# Fitting an antibody to a YciI family protein

The antibody Fv in this post covers a mostly helical surface on a YciI family protein from Vogesella, where hydrophobic side chains lie among charged ones. All structures and binding effects described here are computed, not measured in a laboratory.

Target sequence: MTTMHHYLYLLHPTRPDMLRSGLSDHEAECISQHTCYLDDLCLAGKVTLFGRTTTNDERVFSMVLVNTGIEDEARRIMQADPVITGGVMRGELFPFRISGMRGMKV

Starting antibody: VH: QVQLQETGGGLVQPGASMKLSCKASGFSVGKAGMYWVRQRPGQGLEWVAWIAAGSDITDYNDKVKGRATITRDTSSNTAYLQMSSLTSEDTAVYYCARFKREDNYWGQGTTVTVSS VL: DIVLTQTPLTLPVSPGQRATISCRASQSVSELGKSYMQWYQQKPGQPPKLLVYWNSNLASGVPARFSGSGSGTDFTLTIHPVEPEDFATYFCQQGPVTPGTFGGGTKLEIK

A model of the two together, with the target as the first chain:
Amino acid sequence: MTTMHHYLYLLHPTRPDMLRSGLSDHEAECISQHTCYLDDLCLAGKVTLFGRTTTNDERVFSMVLVNTGIEDEARRIMQADPVITGGVMRGELFPFRISGMRGMKV
Amino acid sequence: QVQLQETGGGLVQPGASMKLSCKASGFSVGKAGMYWVRQRPGQGLEWVAWIAAGSDITDYNDKVKGRATITRDTSSNTAYLQMSSLTSEDTAVYYCARFKREDNYWGQGTTVTVSS
Amino acid sequence: DIVLTQTPLTLPVSPGQRATISCRASQSVSELGKSYMQWYQQKPGQPPKLLVYWNSNLASGVPARFSGSGSGTDFTLTIHPVEPEDFATYFCQQGPVTPGTFGGGTKLEIK
Repeated sequence: MTTMHHYLYLLHPTRPDMLRSGLSDHEAECISQHTCYLDDLCLAGKVTLFGRTTTNDERVFSMVLVNTGIEDEARRIMQADPVITGGVMRGELFPFRISGMRGMKV
Repeated sequence: QVQLQETGGGLVQPGASMKLSCKASGFSVGKAGMYWVRQRPGQGLEWVAWIAAGSDITDYNDKVKGRATITRDTSSNTAYLQMSSLTSEDTAVYYCARFKREDNYWGQGTTVTVSS
Repeated sequence: DIVLTQTPLTLPVSPGQRATISCRASQSVSELGKSYMQWYQQKPGQPPKLLVYWNSNLASGVPARFSGSGSGTDFTLTIHPVEPEDFATYFCQQGPVTPGTFGGGTKLEIK
């Protein structure tokens, strides 16, 4: 309960076949940088949770829960994501409330 | 394998600026979150600055916000801390660090002394 | 900022004994079922060394005689049995709230 405010951003591939047909070198590098970016933001307490759908069809998306009540901060974090800056995914930002979660160890 | 080495410390006059360097080996500073942490004489550790992996997102301790800048240069594999308007409260050993969940990597530190 | 208060400031123990170091946070460092408390060891002239991350997980290469426990605002580091190389200063640190803050330290001394 300690944090009352989150923003959610969703990421969708700009190339719909990206996962089904295989990543370009550029796409693979951006995704590698994206993973490092989010791991680090988790360690710094700025991201609560991130993940993606496990299917690779055209409806695939990733999600990121940003630990802030300030929309401008959440948007800056989304826009700086290497998959956004590299043009391999597009992002969509929502105010978000966590309504429930069970404890788990990572 | 992973090594961090800080340079640029020394004696500095109040009101002056400093620029500290952190040379990394064994990983790319572009793909790692980098921290500066300081320890004032006889005191505990205090976070100073952070720059996120893969981006230029930064954050700073309120005590240095507005007068500190953390940057990196991937071509030399070096992170930097620049601070201005130094006071005696900035006298400390400055460490650069890379924090991972199971492991942290720290340099040996560089000492900055702001004469009073 | 979250203030971390460590007790005691100095803890004399003999090798073979149990040492217990407390860290109290000014507000909860637990979020969504996780406790973001770390413990570090620092010897004179050296950088800190991570011992425990996220309350109870030992960092790589850290012996099992170290353990962390606690939740919410109250956390402990336990060393049992204390070995001669364990005489050092220990810091707690919280990480889920920016800026990450450190406790003032507990010096473990030979009795």

Antibody residues are marked HC (heavy chain) or LC (light chain), and unmarked residues belong to the target. Numbering runs sequentially along each chain.

At the start, CDR-H2 lies against Tyr37, Asp40 and Lys46, while the light chain reaches Ala44 and Met101. Each trial is compared with the working design, the best one so far.

## 1. HC F99V / LC P99T

HC Phe99 in CDR-H3 only grazes Leu43, and LC Pro99 in CDR-L3 has no lasting target contact. Replacing both is predicted to improve binding, and the pair is kept.

HC Val99 brushes Asp40 and Leu43, LC Thr99 brushes Ala44, and LC Pro96 now rests against Ala44. The loops may settle better, though neither change can be credited alone.

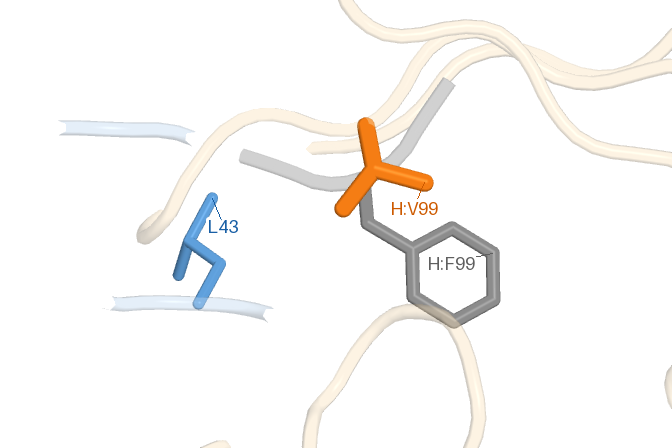
HC F99V near Leu43, with the old side chain gray, the new one orange and target residues blue. These views use one predicted model apiece and draw its polar contacts as dashes; the description keeps to bonds found in a majority of the models.

## 2. HC A52Q/R101G

HC Ala52 in CDR-H2 sits against Tyr37, and HC Arg101 in CDR-H3 forms a salt bridge with Asp39. The calculation strongly disfavors these changes.

No reliable binding pose emerges. Glutamine may crowd a tight spot, and glycine cannot form the salt bridge, but their effects cannot be separated.

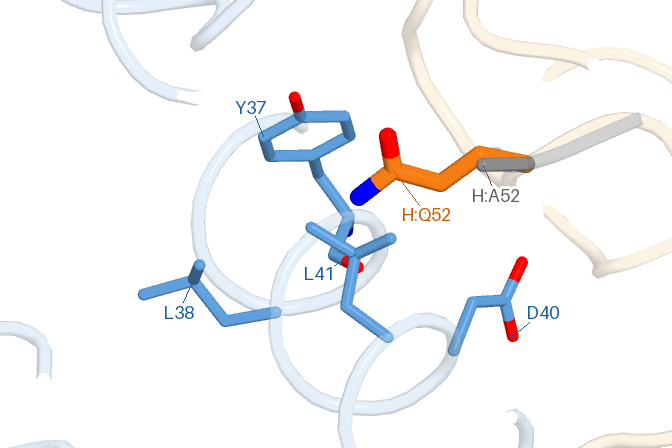
HC A52Q, laid onto the earlier design's pose, near Tyr37, Asp40 and Leu41.

## 3. HC I57G

HC Ile57 in CDR-H2 lies across Tyr37, Ile77 and Ala80. Removing its side chain is predicted to impair binding severely.

The antibody can no longer be placed with confidence, suggesting that this hydrophobic contact is an anchor.

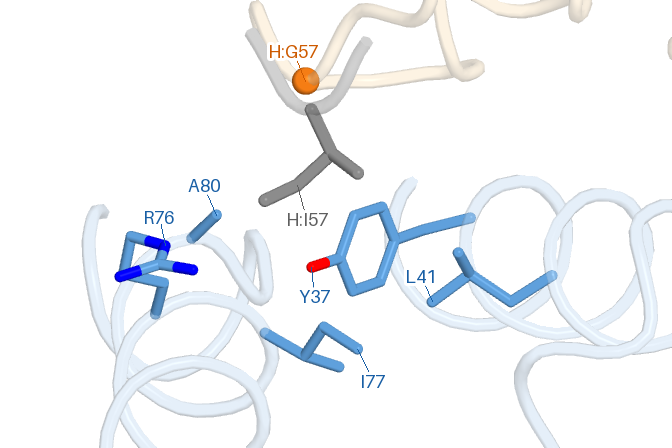
HC I57G near Tyr37, Ile77 and Ala80.

## 4. HC D59I

HC Asp59 in CDR-H2 lies against Lys46 and pairs with its charge. Isoleucine here is disfavored by the calculation.

It still touches Lys46, but the salt bridge goes, as does the contact between HC Trp50 and Lys46. A new hydrogen bond from LC Thr98 to the Leu43 backbone apparently does not compensate.

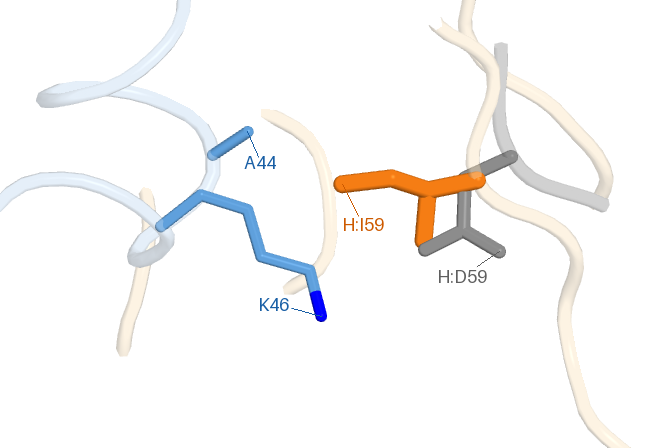
HC D59I beside Ala44 and Lys46.

## 5. HC K31G/D59N

HC Lys31 in CDR-H1 forms a salt bridge with Glu29, as HC Asp59 does with Lys46. Together, the replacements are predicted to impair binding.

HC Gly31 only skims Cys36, and HC Asn59 hardly reaches Lys46. The likely cost is giving up charge pairing with little in return.

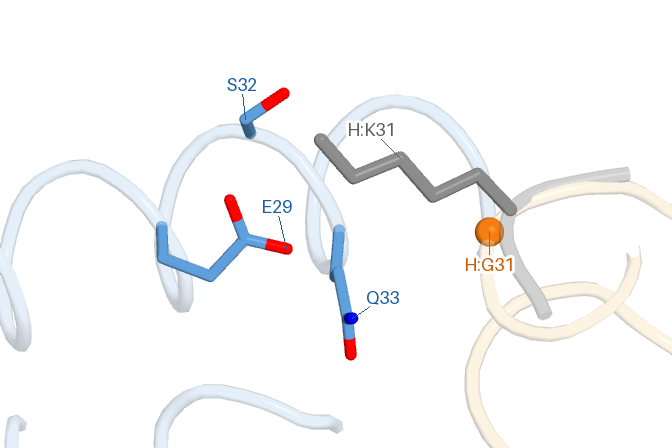
HC K31G near Glu29, Ser32 and Gln33.

## 6. HC S55R / LC T98A

HC Ser55 in CDR-H2 rests on Tyr37, while LC Thr98 in CDR-L3 lightly touches Leu43 and Ala44. The calculation disfavors this pair.

HC Arg55 contacts Tyr37, Ala80 and Pro82, with hydrogen bonds to Thr85 and the Ala80 backbone. LC Ala98 gains a backbone hydrogen bond with Leu43. However, HC Lys31 loses Glu29, HC Ala52 loses Tyr37 and HC Ala53 shifts from Cys36 to Asp40, which may outweigh the gains.

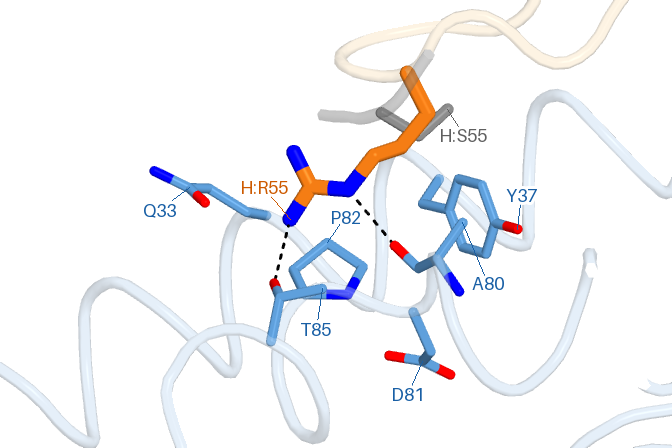
HC S55R with Tyr37, Ala80, Pro82 and Thr85.

## 7. HC S55I / LC P96A

HC Ser55 touches Tyr37, and LC Pro96 in CDR-L3 touches Ala44. This combination is predicted to impair binding greatly.

There is no dependable pose to inspect. A branched side chain might crowd CDR-H2, or losing proline might loosen CDR-L3.

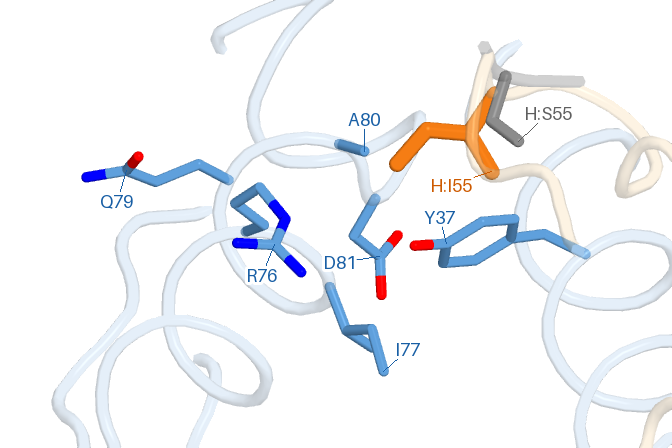
HC S55I, laid onto the earlier design's pose, near Tyr37, Arg76 and Ala80.

## 8. HC G54F

HC Gly54 in CDR-H2 makes only glancing contact with Ala80 and Pro82. Phenylalanine is favored by the calculation and joins the working design.

The ring lies against Gln33 and Cys36. Covering more of this helix seems to be worth the accompanying loss of the salt bridge between HC Lys31 and Glu29.

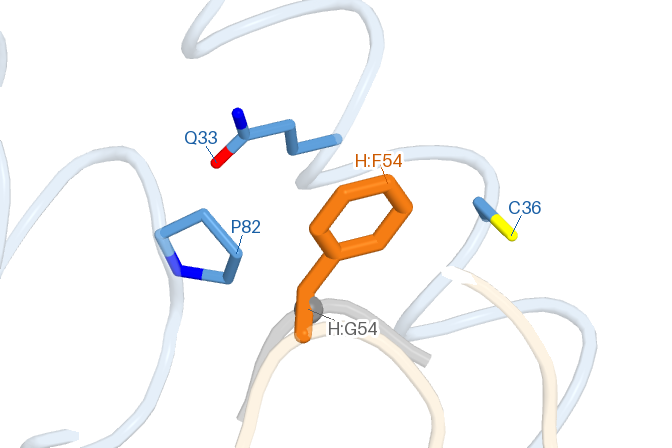
HC G54F with Gln33, Cys36 and Pro82.

## 9. LC M37S

LC Met37 in CDR-L1 has no persistent contact with the target. Serine is predicted to improve binding and is carried forward.

It makes no steady contact either, but LC Glu31 gains a hydrogen bond to Thr48, and LC Trp54 meets Leu43. The effect is probably indirect, with the smaller side chain letting nearby loops shift.

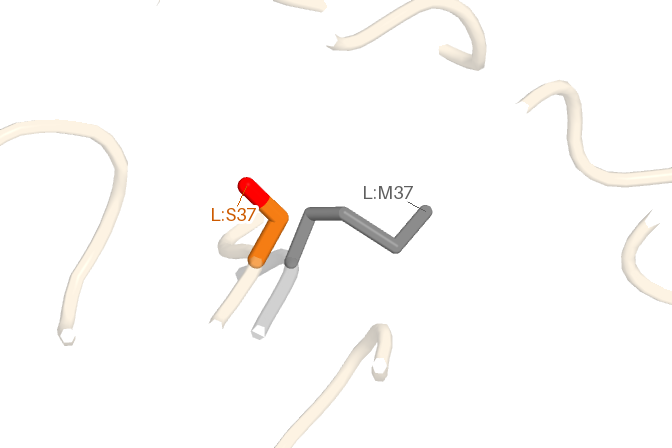
LC M37S, with no target residue close enough to draw.

## 10. HC G33S/I57L / LC V97I

HC Gly33 in CDR-H1 hydrogen-bonds to Asp40 through its backbone. HC Ile57 covers Tyr37, Arg76, Ile77 and Ala80, and LC Val97 in CDR-L3 holds Leu43 by packing and a backbone hydrogen bond. The trio is strongly disfavored by the calculation.

Asp40 gains a hydrogen bond from the HC Ser33 side chain and a salt bridge with HC Lys100, but loses contacts with HC Trp50 and HC Ala53. HC Leu57 keeps only Arg76 and Ile77, and LC Ile97 keeps only the backbone bond. The lost packing may explain the result.

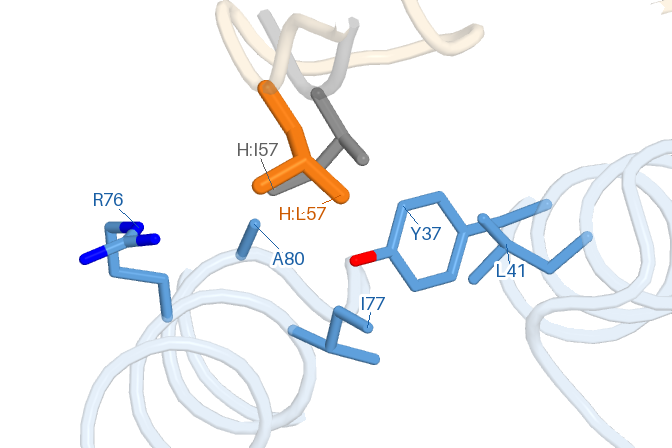
HC I57L near Tyr37, Arg76, Ile77 and Ala80.

## 11. HC G33S

Here HC Gly33, with its backbone bond to Asp40, changes alone. Serine is predicted to impair binding.

It adds a hydrogen bond and packing at Asp40, and HC Phe54 gains Tyr37 and Pro82. Yet Asp40 again loses HC Trp50 and HC Ala53, and HC Ala52 leaves Tyr37. The new bond appears to come at the expense of CDR-H2's existing fit.

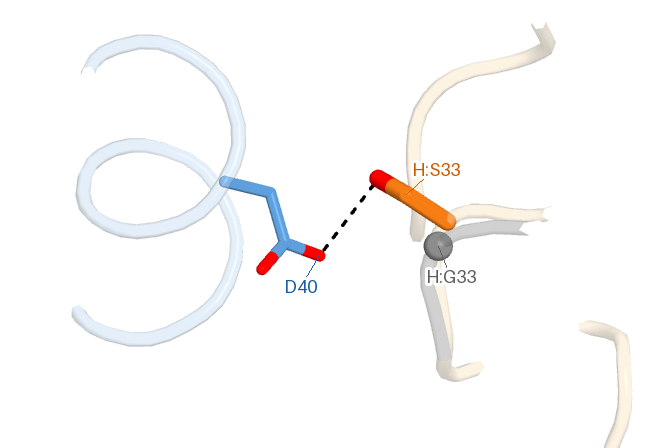
HC G33S beside Asp40.

## 12. HC I57L / LC G33S

HC Ile57 spans Tyr37, Arg76, Ile77 and Ala80, whereas LC Gly33 in CDR-L1 has no stable target contact. The calculation disfavors the two changes.

HC Leu57 trades Arg76 and Ala80 for Leu41. LC Ser33 stays off the target, and LC Glu31 loses its bond to Thr48. Either shift could be responsible.

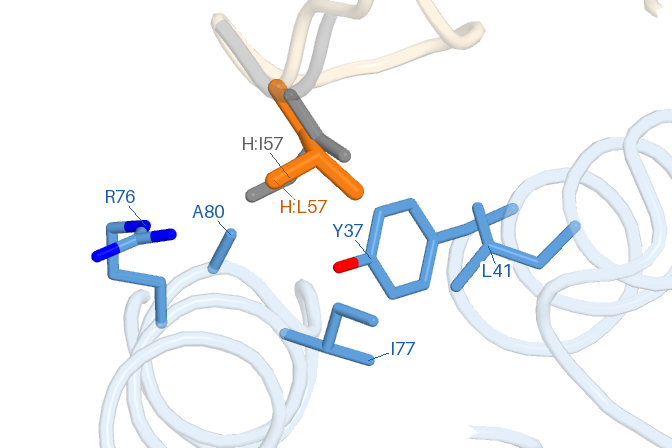
HC I57L with Tyr37, Leu41 and Ile77.

## 13. HC G33S/I57L/V99F

HC Gly33 bonds to Asp40, HC Ile57 covers the patch around Tyr37, and HC Val99, here returned to phenylalanine, grazes Leu43. The set is predicted to impair binding.

HC Leu57 moves to Glu73 and Ile77, and HC Phe99 makes only faint contacts. Asp40 gains a salt bridge with HC Arg98 but loses HC Trp50 and HC Ala53. A poorer seating of CDR-H2 is a plausible cause.

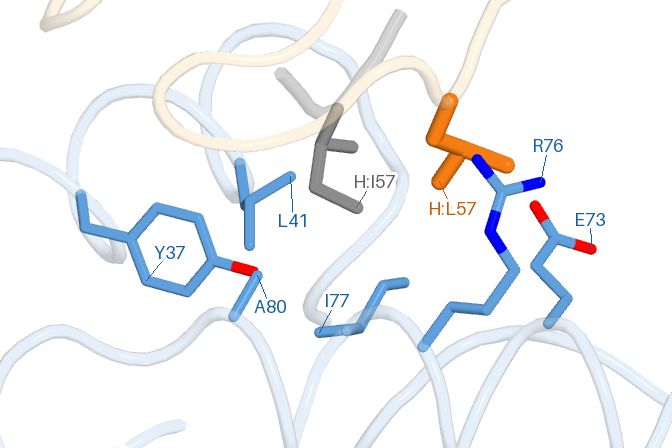
HC I57L near Tyr37, Glu73 and Ile77.

## 14. HC G33S/I57L/D59F

The changes at HC Gly33, on Asp40, and HC Ile57, on the Tyr37 patch, now come with one at HC Asp59, the salt-bridge partner of Lys46. The calculation favors this combination, and all three enter the working design.

HC Phe59 reaches Leu41, Lys46 and Ile77, while HC Leu57 covers Tyr37, Arg76 and Ile77. Asp40 exchanges HC Trp50 and HC Ala53 for the HC Ser33 side chain and HC Lys100. The ring may repay the lost Lys46 salt bridge by covering hydrophobic surface that isoleucine did not reach in trial 4, though HC D59F is never tested alone.

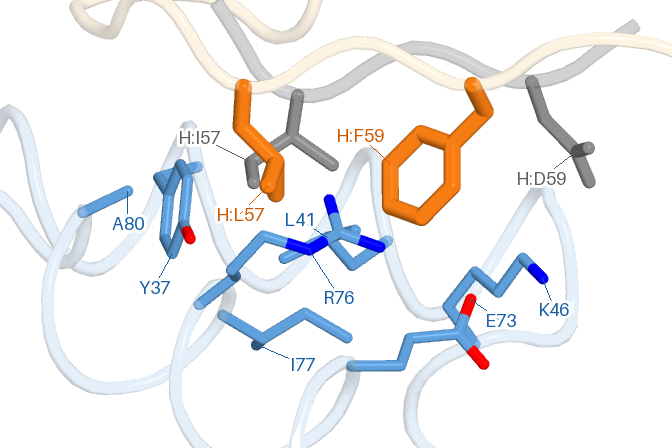
HC I57L/D59F with Tyr37, Leu41, Lys46, Arg76 and Ile77.

## 15. HC A52M/F54L

HC Ala52 sits against Tyr37, and HC Phe54 against Gln33 and Cys36. These changes are predicted to impair binding sharply.

HC Met52 touches Tyr37, Asp40 and Leu41, but HC Trp50 and HC Phe59 lose Leu41, and HC Ser55 loses Tyr37. HC Leu54 keeps only Gln33. Methionine probably displaces its neighbors, while leucine covers less than the ring did.

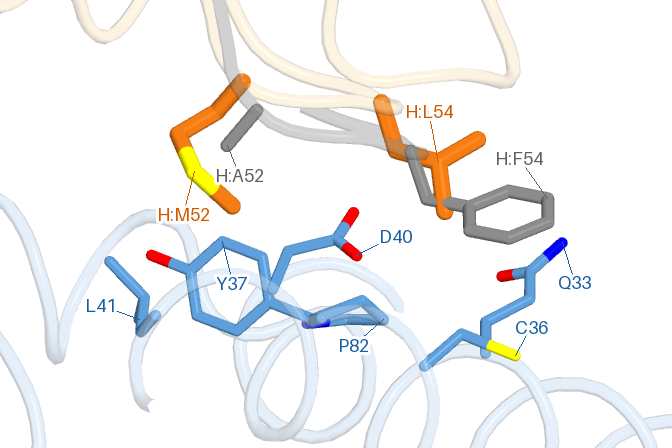
HC A52M/F54L near Gln33, Cys36, Tyr37, Asp40 and Leu41.

## 16. HC S33H/T58V

HC Ser33 hydrogen-bonds to Asp40, while HC Thr58 in CDR-H2 has no regular target contact. The pair is heavily disfavored by the calculation.

HC His33 touches Asp40 without that bond, and HC Val58 brushes Arg76. LC Glu31 gains a hydrogen bond to Asn67, but HC Phe59 loses Leu41 and LC Leu32 loses Met101. The bulkier histidine may be shifting the interface, although its effect is not isolated.

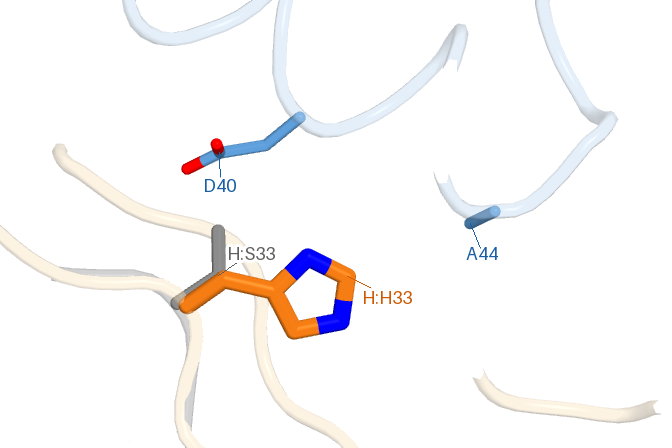
HC S33H with Asp40 and Ala44.

## What this target wants

The best design is that of trial 14, with predicted binding far better than at the start. It carries HC G33S/G54F/I57L/D59F/F99V and LC M37S/P99T.

Final antibody: VH: QVQLQETGGGLVQPGASMKLSCKASGFSVGKASMYWVRQRPGQGLEWVAWIAAFSDLTFYNDKVKGRATITRDTSSNTAYLQMSSLTSEDTAVYYCARVKREDNYWGQGTTVTVSS VL: DIVLTQTPLTLPVSPGQRATISCRASQSVSELGKSYSQWYQQKPGQPPKLLVYWNSNLASGVPARFSGSGSGTDFTLTIHPVEPEDFATYFCQQGPVTTGTFGGGTKLEIK

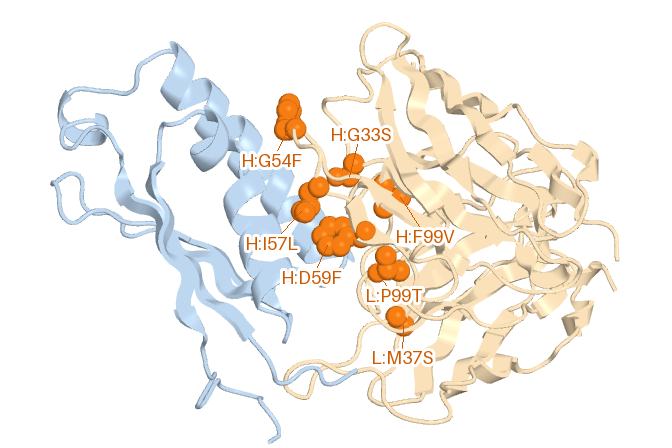
The final complex, with the target pale blue, the antibody pale orange and side chains that differ from the start as orange spheres.

The predictions favor hydrophobic coverage of the helices by CDR-H2: HC Phe54 on Gln33 and Cys36, an aliphatic side chain at HC 57 on Tyr37 and Ile77, and the rings of HC Trp50 and HC Phe59 on Leu41. Between them, HC Ala52 and HC Ser55 stay small against Tyr37. Asp40 takes a compact hydrogen-bond donor, HC Ser33, and a positive charge, HC Lys100. Context matters, since HC G33S/I57L is favored only alongside HC D59F.

In the light chain, the favored design places LC Trp54 and CDR-L3 against Leu43 and Ala44, with hydrogen bonds from that loop to the target backbone. Polar LC Glu31 bonds to Thr48, and hydrophobic LC Leu32 lies among Met4, Ile98, Met101 and Met104.

The calculations argue against stripping the side chain from HC 57 or giving up the Lys46 salt bridge without new packing. Larger residues at HC 52 or HC 55, and histidine at HC 33, also look risky, though each is tested only with a second change. Added contacts are often disfavored when they displace existing ones.